# Antibody Fv designs against a PTS EIIB type-3 domain-containing protein

The target was a PTS EIIB type-3 domain-containing protein from Lactobacillales.

Target sequence: MKKALIICAGGMSSSVIAKKTTEYLQGKGQEIELDATSASQGATTIAKDEYDLYLVSPQTKMYFANLEKAANKTNKPIVNIPPQAYVPIPMGIEKMGKLVEENI

Starting Fv, with heavy chain (HC) and light chain (LC) each numbered sequentially: VH: EVQLVQSGAEVKKPGASVKVSCKASGYTFTFDLDHWVRQAPGQGLEWIGYINPGYGYSTYRRKFQGRVTMTADTSTSTVYMELSSLRSEDTAVYYCARSENDGSYLAYWGQGTLVTVSS VL: DVQVTQSPSSLSASVGDRVTITCRSSQSLKSKYHVNGLSWYLHKPGKAPQLLIYEISNRASGVPDRFSGSGSGTDFTLTISSLQPEDFATYYCQQNYGGYATFGQGTKVEIK

Backbone model:
């Protein structure tokens, strides 16, 4: 099971997005699970090296450079989430799923 | 500096619907969430759900799924909560509240709207 | 369904007392979706609730430093180090596990 982590500001929508994207990817036969955490916990969580991909939400984009430093220490990919992939409707979940598949 | 102003008190009969409005002043960022919370007489606070007015999507507590609908009119900075099939236990003060940047903590609150359901 | 239970349901205290209110979650808030916070609110009759503490231990803007929050996992605490006349109110904790919020039953703090 590969794991991806969404790094977000507050986690209300991101928790729903993580669940729905997990269901979408596993419904396609991918063994991938998404979690979410806040930007305040981001660097600490990355340092634990428990994930295969990091995804930075649009509203936490200003933290990307610092989070990238942490991800690079463990040699793990980190990308920004485009706003249209950060919406828990079918089209947004599909875009999020493709982003994960392309980078994990 | 965000103010949330709600519509006035409502009296409804069982089986009817009520639609409460919440108008925001100040800036609304793309991932701000507008929540609805109610308090029945003698009871605690009960979270109903939220809408993201920027993208128009909503998440509802399971208890309210099927009876609640939240909508937004971004041109007037107003969100609405409609609760259908009203019962006497739906009598409560209904609050709108805002969390910033997809947050879970409710930093700004409206003044509350009393909805009374009586036969 | 994640439930949060506050203790005590009510308490009587005097100005200057140290007050501790606990909030217990039915499920660890550190599990599957790690963006899980706990917040505390003050509520007086006829007024809207007021945010006191967000993300377990951060004071909201304008909240006096006599209010503090702590905890992890299933057990969380709001402490008022020296109770003031304006602090007599009902207090609520709120969790957000999995993108769904739940409030505790409330703790009424009354004048002794």
């Amino acid at each position: 099971m590969k794991k991806a982590l969404i790094i977000c500001a507050g986690g209300m929508s991101s928790s729903v997005i993580a669940k729905k994207t997990t269901e979408y990817l596993q419904g396609k036969g991918q063994e991938i699970e998404l979690d979410a955490t806040s930007a305040s916990q981001g660097a600490t969580t990355i340092a634990k090296d428990e994930y295969d991909l990091y995804l930075v939400s649009p509203q936490t984009k200003m933290y990307f450079a610092n989070l990238e430093k942490a991800a690079n220490k463990t040699n793990k990919p980190i990308v920004n989430i485009p706003p249209q992939a950060y919406v828990p409707i079918p089209m947004g979940i599909e875009k999020m799923g493709k982003l994960v598949e392309e980078n994990i | 500096e965000v103010q949330l102003v709600q519509s006035g008190a409502e009296v409804k009969k069982p089986g009817a619907s009520v639609k409460v409005s919440c108008k925001a002043s100040g800036y609304t960022f793309t991932f701000d969430l507008d929540h609805w919370v109610r308090q029945a007489p003698g009871q605690g606070l009960e979270w109903i759900g939220y809408i993201n007015p920027g993208y128009g999507y909503s998440t509802y507590r399971r208890k309210f799924q099927g009876r609640v609908t939240m909508t937004a009119d971004t041109s007037t900075s107003t969100v609405y909560m409609e609760l259908s099939s009203l019962r006497s236990e739906d009598t409560a003060v209904y609050y709108c509240a805002r969390s910033e940047n997809d947050g879970s903590y409710l930093a700004y609150w409206g003044q509350g709207t009393l909805v009374t359901v009586s036969s | 369904d994640v439930q949060v239970t506050q203790s005590p349901s009510s308490l009587s205290a005097s100005v200057g007392d140290r007050v501790t209110i606990t909030c217990r979650s039915s499920q660890s808030l550190k599990s599957k979706y790690h963006v899980n916070g706990l917040s505390w609110y003050l509520h007086k009759p006829g007024k809207a609730p007021q945010l006191l503490i967000y993300e377990i231990s951060n004071r909201a803007s304008g909240v006096p430093d006599r209010f503090s929050g702590s905890g992890s996992g299933t057990d969380f605490t709001l402490t008022i180090s020296s109770l003031q006349p304006e602090d007599f109110a009902t207090y609520y904790c709120q969790q957000n596990y999995g993108g769904y919020a739940t409030f505790g039953q409330g703790t009424k703090v009354e004048i002794k």

All structures and binding effects described here were computed, and none was measured.

## The Met12 loop and its surroundings

Design 1 made the edits HC T30E and HC S104A in the starting Fv. HC Thr30, in CDR-H1, had no steady target contact, while HC Ser104, in CDR-H3, lay against target Met12. The prediction for the pair was that binding went up.

HC Glu30 grazed target Pro83, HC Ala104 stayed against Met12, and HC Asn101 gained contact with target Ala9. Alanine may have suited the nonpolar methionine better than serine did, but neither edit was tested alone. Both were carried forward in the running best.

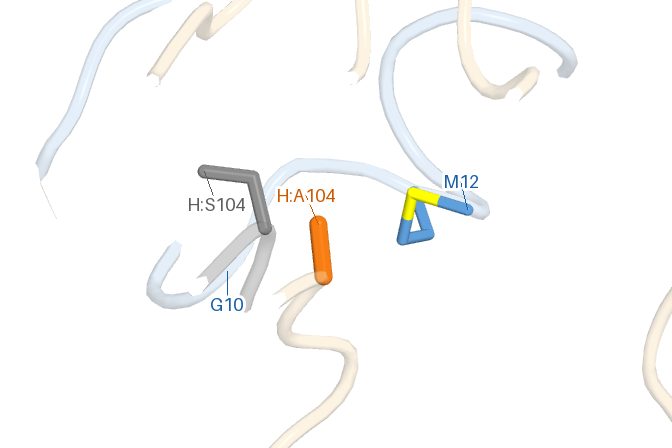
HC S104A beside target Gly10 and Met12, with the old side chain gray, the new one orange and target residues blue. Only one of the repeated predictions is pictured each time, with dashes for its possible hydrogen bonds; only those that persist from model to model count as bonds in the text.

Design 2 combined HC Y50D and HC Y57I in CDR-H2. HC Tyr50 had rested on target Met12, and HC Tyr57 had hydrogen-bonded to target Ser13 while packing against Val87 and Pro88. For this variant, the predicted strength of binding shrank sharply.

No reliable pose emerged, so new contacts could not be assigned. Removing two aromatic rings and putting a charge near methionine were both plausible costs. The edits were dropped.

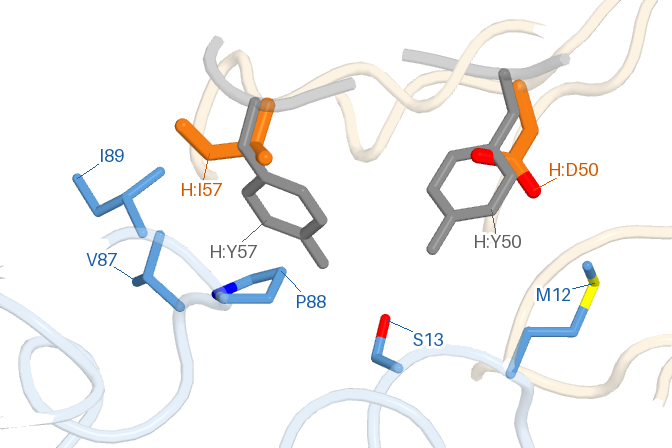
HC Y57I and HC Y50D with target Met12, Ser13, Val87, Pro88 and Ile89.

Design 3 paired HC A104M with LC V35Y in CDR-L1. HC Ala104 had touched target Met12, and LC Val35 had sat against target Cys8, Gly11 and Thr37. The variant was classed as affinity-lowering in the prediction.

HC Met104 still reached Met12, but LC Tyr35 found no steady partner. HC Leu33 also lost Met12, and HC Tyr57 lost its bond to Ser13. One or both replacements may have been too bulky, and neither was kept.

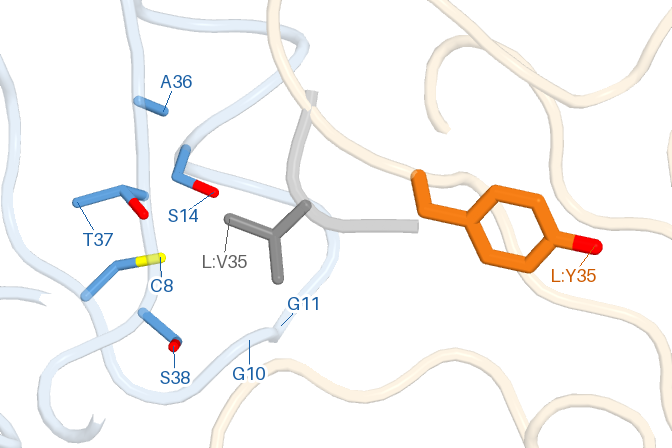
LC V35Y near target Cys8, Gly10, Gly11 and Thr37.

Design 4 made LC H34G and LC V35I in CDR-L1. LC His34 had only brushed target Ser15 and Ala36, while LC Val35 had contacted Cys8, Gly11 and Thr37. What the pair did in the model was leave binding about as it was.

LC Gly34 made a backbone hydrogen bond to target Asp35. LC Ile35 kept valine's partners and added target Ser38 and a backbone hydrogen bond to Ser15. Glycine's flexibility, or the lost contact between HC Asn101 and target Ala9, may have offset these additions. Design 1 remained the running best.

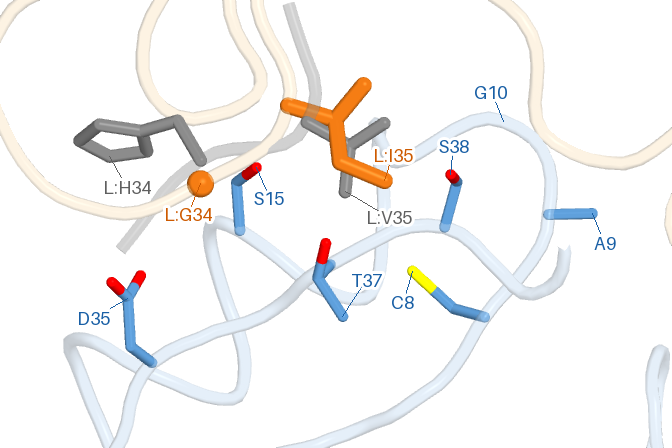
LC V35I and LC H34G with target Cys8, Ser15, Asp35, Thr37 and Ser38.

## Around Ser13 and the helix it begins

Design 5 made the single edit HC Y57H, replacing the tyrosine that spanned target Ser13, Val87 and Pro88. The edit was predicted to weaken binding.

HC His57 retained only Pro88. Its smaller, more polar ring probably covered this surface less well, and tyrosine was kept.

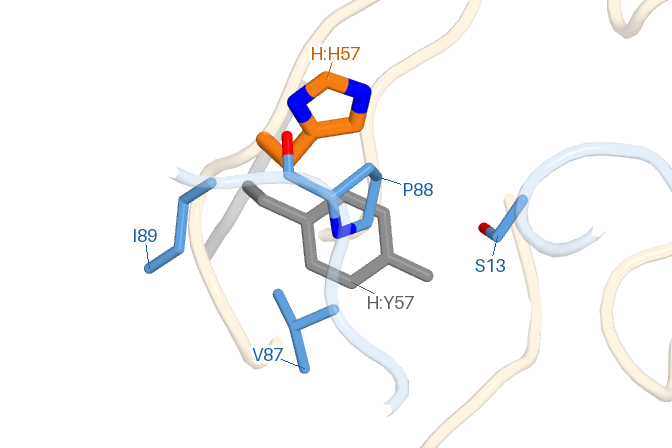
HC Y57H with target Ser13, Val87, Pro88 and Ile89.

Design 6 combined HC D102F, in CDR-H3, with LC V35I. HC Asp102 had made backbone-to-backbone hydrogen bonds with target Gly11 and Met12, while its side chain bonded to the backbone of Met12, Ser13 and Ser14 and to the Ser13 hydroxyl. LC Val35 had touched target Cys8, Gly11 and Thr37. The predicted change in binding was a large decrease.

The complex could not be placed with confidence. Since LC V35I had been tolerated in design 4, phenylalanine was the likelier cause. A carboxylate suits the exposed backbone NH groups at the start of a helix, and a phenyl ring cannot substitute for it. Neither edit was retained.

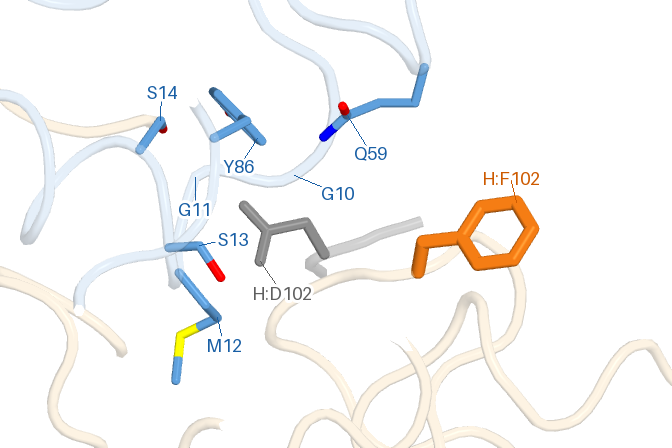
HC D102F, laid onto the earlier design's pose, with target Gly10 through Ser14, Gln59 and Tyr86.

Design 7 made HC D102V and LC V35L, replacing the same aspartate at target Gly11 through Ser14 and the same valine at Cys8, Gly11 and Thr37. The prediction here was that binding went far down.

Again there was no trustworthy pose. Valine is close to aspartate in size but its side chain accepts no hydrogen bonds, which suggested lost polar chemistry. Leucine's share could not be separated, and both edits were dropped.

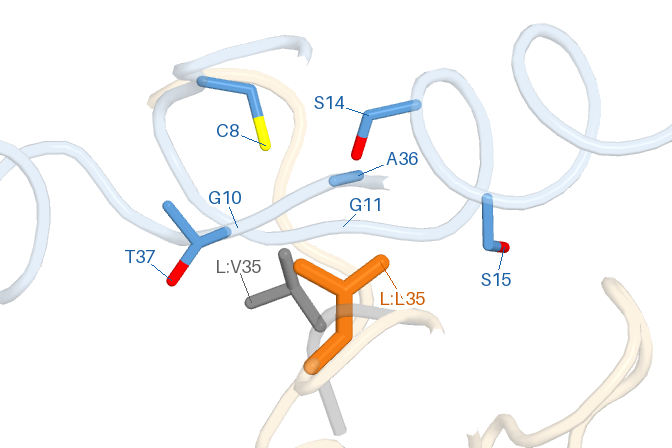
LC V35L near target Cys8, Gly11, Ser15 and Thr37.

Design 8 introduced LC G99F in CDR-L3, where glycine had lightly touched target Met12, Ser15 and Val16. For this variant, the modelled strength of binding shrank.

LC Phe99 packed against target Ser15, Val16 and Lys19. However, HC Leu33 lost target Met12, HC Asn101 lost Ala9, and LC Tyr33 lost a backbone hydrogen bond to Asp35. Making room for the ring probably shifted the rest of the interface, and glycine stayed.

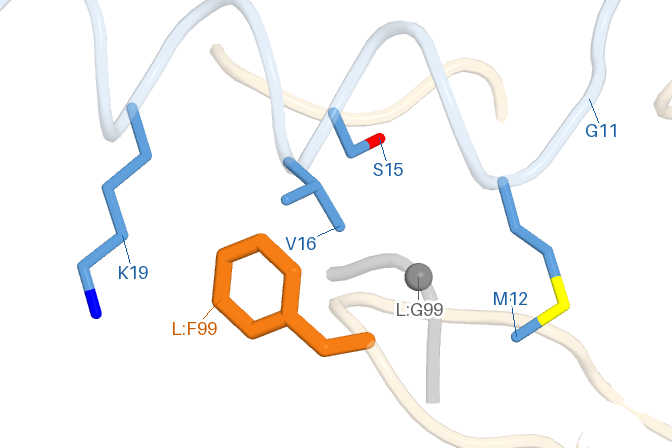
LC G99F with target Gly11, Met12, Ser15, Val16 and Lys19.

Design 9 joined HC D102N to LC G98A in CDR-L3. HC Asp102 had hydrogen-bonded along target Gly11 through Ser14, and LC Gly98 had skimmed target Ser15 and Val16. The computation marked the variant as affinity-lowering.

LC Ala98 kept the same faint contacts, but HC Asn102 lost the whole network and only grazed target Ala9 and Gln59. Asparagine has nearly aspartate's shape, so the negative charge seemed to matter, although that edit was not isolated. The running best was unchanged.

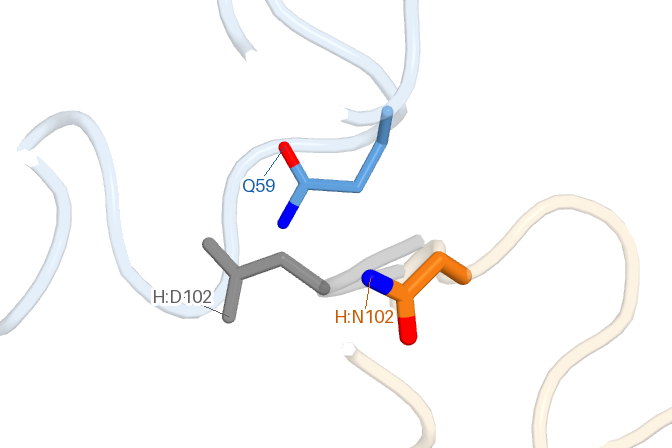
HC D102N near target Gln59, with the old binder laid onto the new pose.

Design 10 made HC Y57L alone, at the tyrosine that contacted target Ser13, Val87 and Pro88. What this edit did was greatly reduce predicted binding.

HC Leu57 held only Val87. Hydrophobicity alone was evidently insufficient, and histidine's milder loss suggested a preference for a flat ring. The edit was discarded.

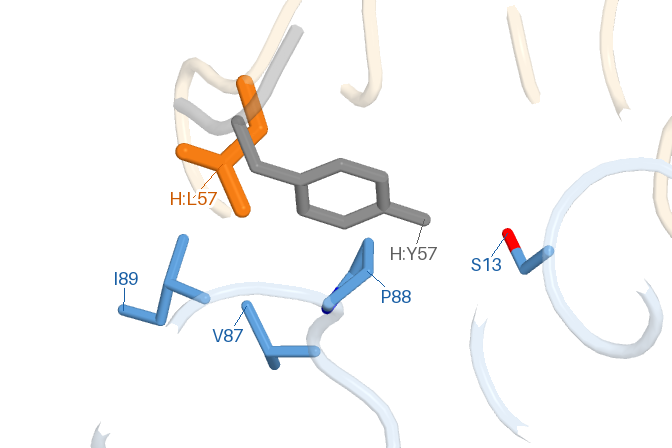
HC Y57L with target Ser13, Val87, Pro88 and Ile89.

## The Met12 side chain and the flanking surfaces

Design 11 introduced LC A101I in CDR-L3, where alanine had only just reached target Met12. The edit was predicted to improve binding greatly.

LC Ile101 packed against Met12, and HC His35 joined it there. HC Tyr57 gained target Ile89, and LC Lys32 formed a salt bridge with target Asp35. The larger aliphatic side chain probably filled space beside the methionine. Some contacts disappeared, including the bond from HC Tyr57 to Ser13, which therefore appeared dispensable. This design became the running best.

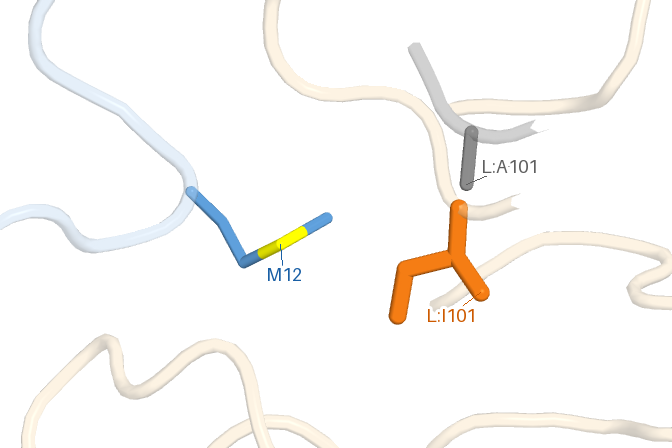
LC A101I beside target Met12.

Design 12 combined HC Y50E with LC Y33N in CDR-L1. HC Tyr50 had lain on target Met12, and LC Tyr33 on target Ser15, Ala18 and Asp35. The computed change in binding was a large decrease.

HC Glu50 scarcely reached Met12, LC Asn33 made only glancing contacts with target Ala18, Asp35 and Ala36, and LC Lys32 lost its bridge to Asp35. Smaller polar side chains probably could not replace the rings' packing, though the loss could not be apportioned. Both tyrosines stayed.

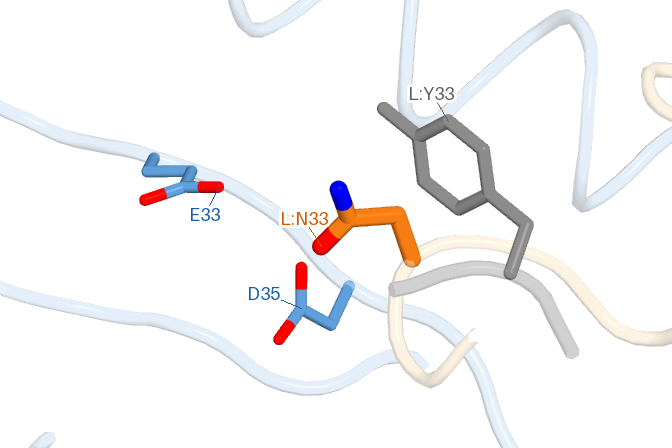
LC Y33N near target Glu33 and Asp35, with the old binder laid onto the new pose.

Design 13 made HC Y50M and HC D102L. Both old residues had packed against target Met12, and HC Asp102 had also hydrogen-bonded to Met12 and Ser13 and touched Gln59. The prediction for this pair was that binding went steeply down.

No dependable pose was obtained. Leucine's inability to replace the aspartate's hydrogen bonds fitted the earlier results, leaving the effect of HC Met50 unknown. Neither edit was carried forward.

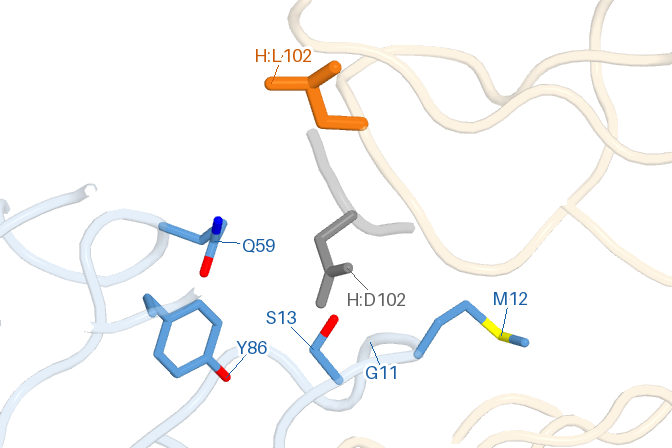
HC D102L, laid onto the earlier design's pose, with target Gly11, Met12, Ser13, Gln59 and Tyr86.

Design 14 paired HC Y55F in CDR-H2 with HC N101D in CDR-H3. HC Tyr55 had contacted target Val87, and HC Asn101 had contacted target Gln59. For this variant, the expected strength of binding persisted at about the same level.

HC Phe55 kept Val87 and added target Pro83, while HC Asp101 stayed on Gln59. Both edits roughly preserved shape, which may have mattered more here than the hydroxyl or amide. Design 11 remained the running best.

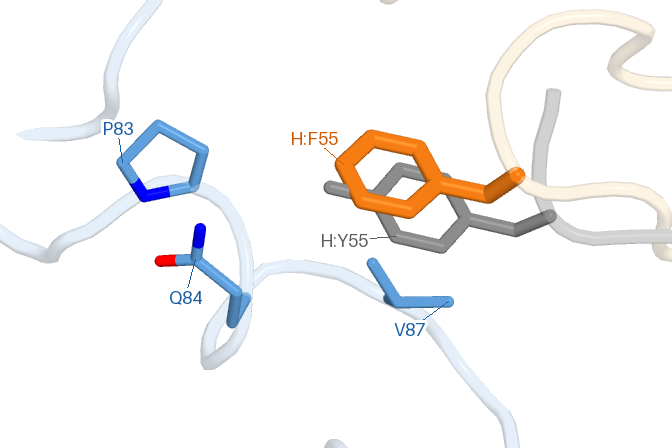
HC Y55F with target Pro83, Gln84 and Val87.

Design 15 combined HC Y57T and LC G99Y. HC Tyr57 had covered target Val87, Pro88 and Ile89, while LC Gly99 had brushed target Met12 and Ser15. The prediction classed the variant as strongly affinity-lowering.

HC Thr57 only grazed Pro88 and Ile89. LC Tyr99 packed against target Ser15, Val16 and Lys19 and hydrogen-bonded to that lysine, but LC Lys32 lost Asp35. Removing the ring at HC 57 and adding one at LC 99 had each been unfavorable alone, so both probably contributed. The edits were dropped.

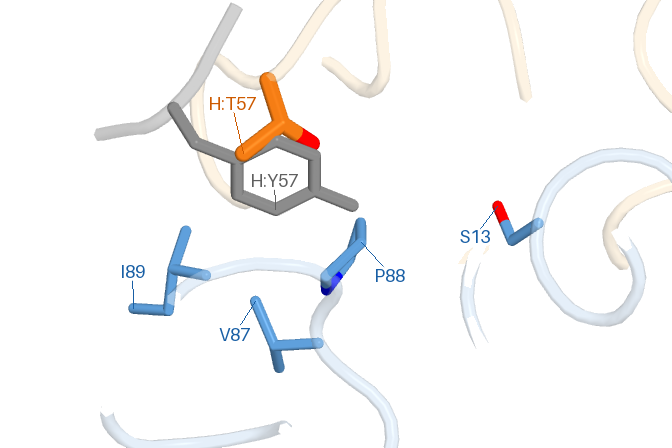
HC Y57T with target Ser13, Val87, Pro88 and Ile89.

## The acidic strand and the Ser13 helix

Design 16 made LC K32R in CDR-L1 and LC G98L in CDR-L3. LC Lys32 had formed salt bridges with target Glu33 and Asp35, and LC Gly98 had lightly touched target Ser15 and Val16. What the pair did was boost predicted binding.

LC Arg32 kept both bridges and packed against both acids, while LC Leu98 settled on Ser15. LC Val35 gained target Cys8 and LC Asn96 gained Met12, although HC His35 lost it. Arginine's broad guanidinium group may have spanned the acids better, and leucine may have added useful packing, but neither could be credited alone. Both entered the running best.

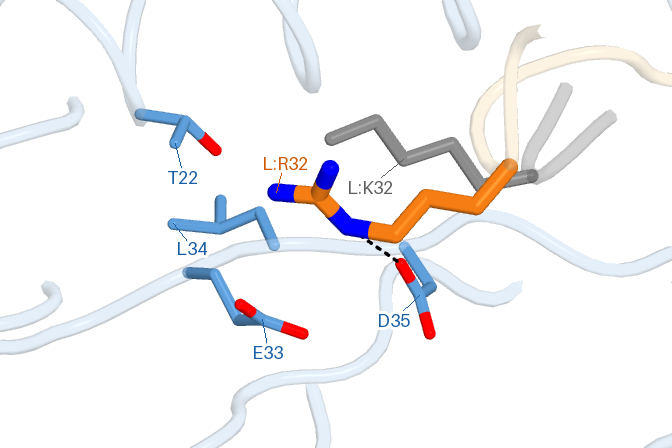
LC K32R near target Thr22, Glu33, Leu34 and Asp35, with the old binder laid onto the new pose.

Design 17 made HC D102R alone, replacing the aspartate that bonded to target Met12 and Ser13 and leaned on Gln59. The edit was predicted to weaken binding severely.

HC Arg102 hydrogen-bonded to the Ser13 side chain and the backbone of target Tyr86. However, the bonds to the Met12 and Ser13 backbone were gone, as was the bond from LC Asn96 to target Gly11. A long cation was probably a poor match for a site suited to a compact anion. Aspartate was kept.

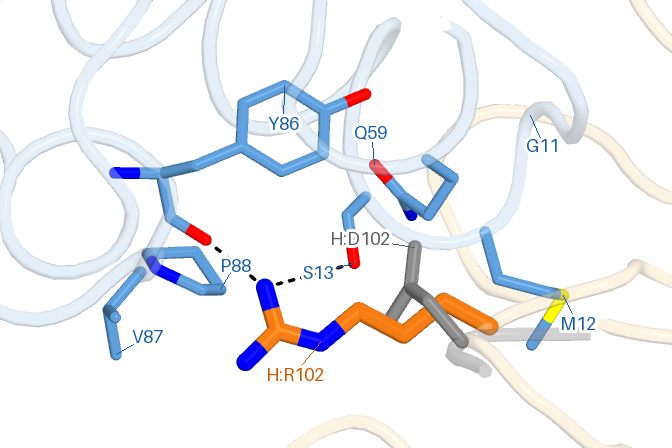
HC D102R with target Gly11, Met12, Ser13, Gln59 and Tyr86.

## The interface as a whole

Design 16 was the best overall, with predicted binding far better than that of the starting Fv. It carried HC T30E, HC S104A, LC K32R, LC G98L and LC A101I, and its interface was modelled with confidence.

Final sequence: VH: EVQLVQSGAEVKKPGASVKVSCKASGYTFEFDLDHWVRQAPGQGLEWIGYINPGYGYSTYRRKFQGRVTMTADTSTSTVYMELSSLRSEDTAVYYCARSENDGAYLAYWGQGTLVTVSS VL: DVQVTQSPSSLSASVGDRVTITCRSSQSLKSRYHVNGLSWYLHKPGKAPQLLIYEISNRASGVPDRFSGSGSGTDFTLTISSLQPEDFATYYCQQNYLGYITFGQGTKVEIK

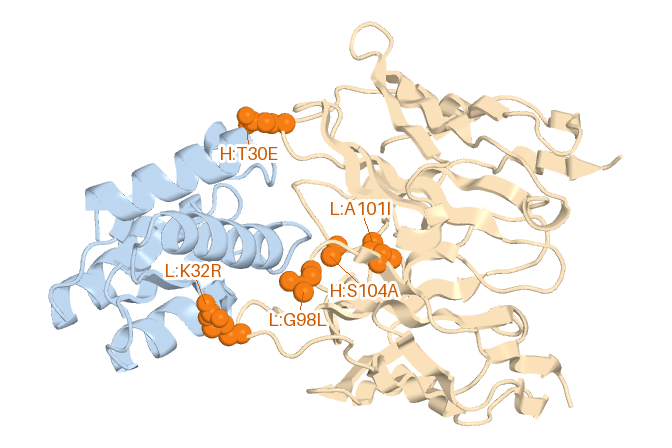
The final complex, with the target pale blue, the binder pale orange and side chains that differ from the start as orange spheres.

The predictions favored a binder that engaged both the backbone and the side chain of target Met12. The backbone called for aspartate at HC 102, since every design with an aromatic, aliphatic, amide or positive replacement fared worse. The side chain called for a largely nonpolar enclosure, supplied by HC Leu33, HC Tyr50, HC Ala104 and LC Ile101. The isoleucine had the clearest support, having been tested alone.

On one flank, the predictions favored tyrosine at HC 57 across target Val87 to Ile89. On the other, they favored a positive residue at LC 32 facing target Glu33 and Asp35, best as arginine accompanied by LC Leu98. Paired edits gave more tentative support to tyrosine at LC 33 and valine or isoleucine at LC 35, and suggested room for similarly shaped residues at HC 55 and HC 101.

The predictions disfavored replacing HC Asp102, shrinking HC Tyr57 or putting an aromatic ring in place of LC Gly99. Acids at HC 50, methionine at HC 104 and tyrosine at LC 35 also looked worth avoiding, though each appeared only alongside another edit. Added contacts did not ensure better predicted binding, so each edit had to be judged by what it did to the whole interface.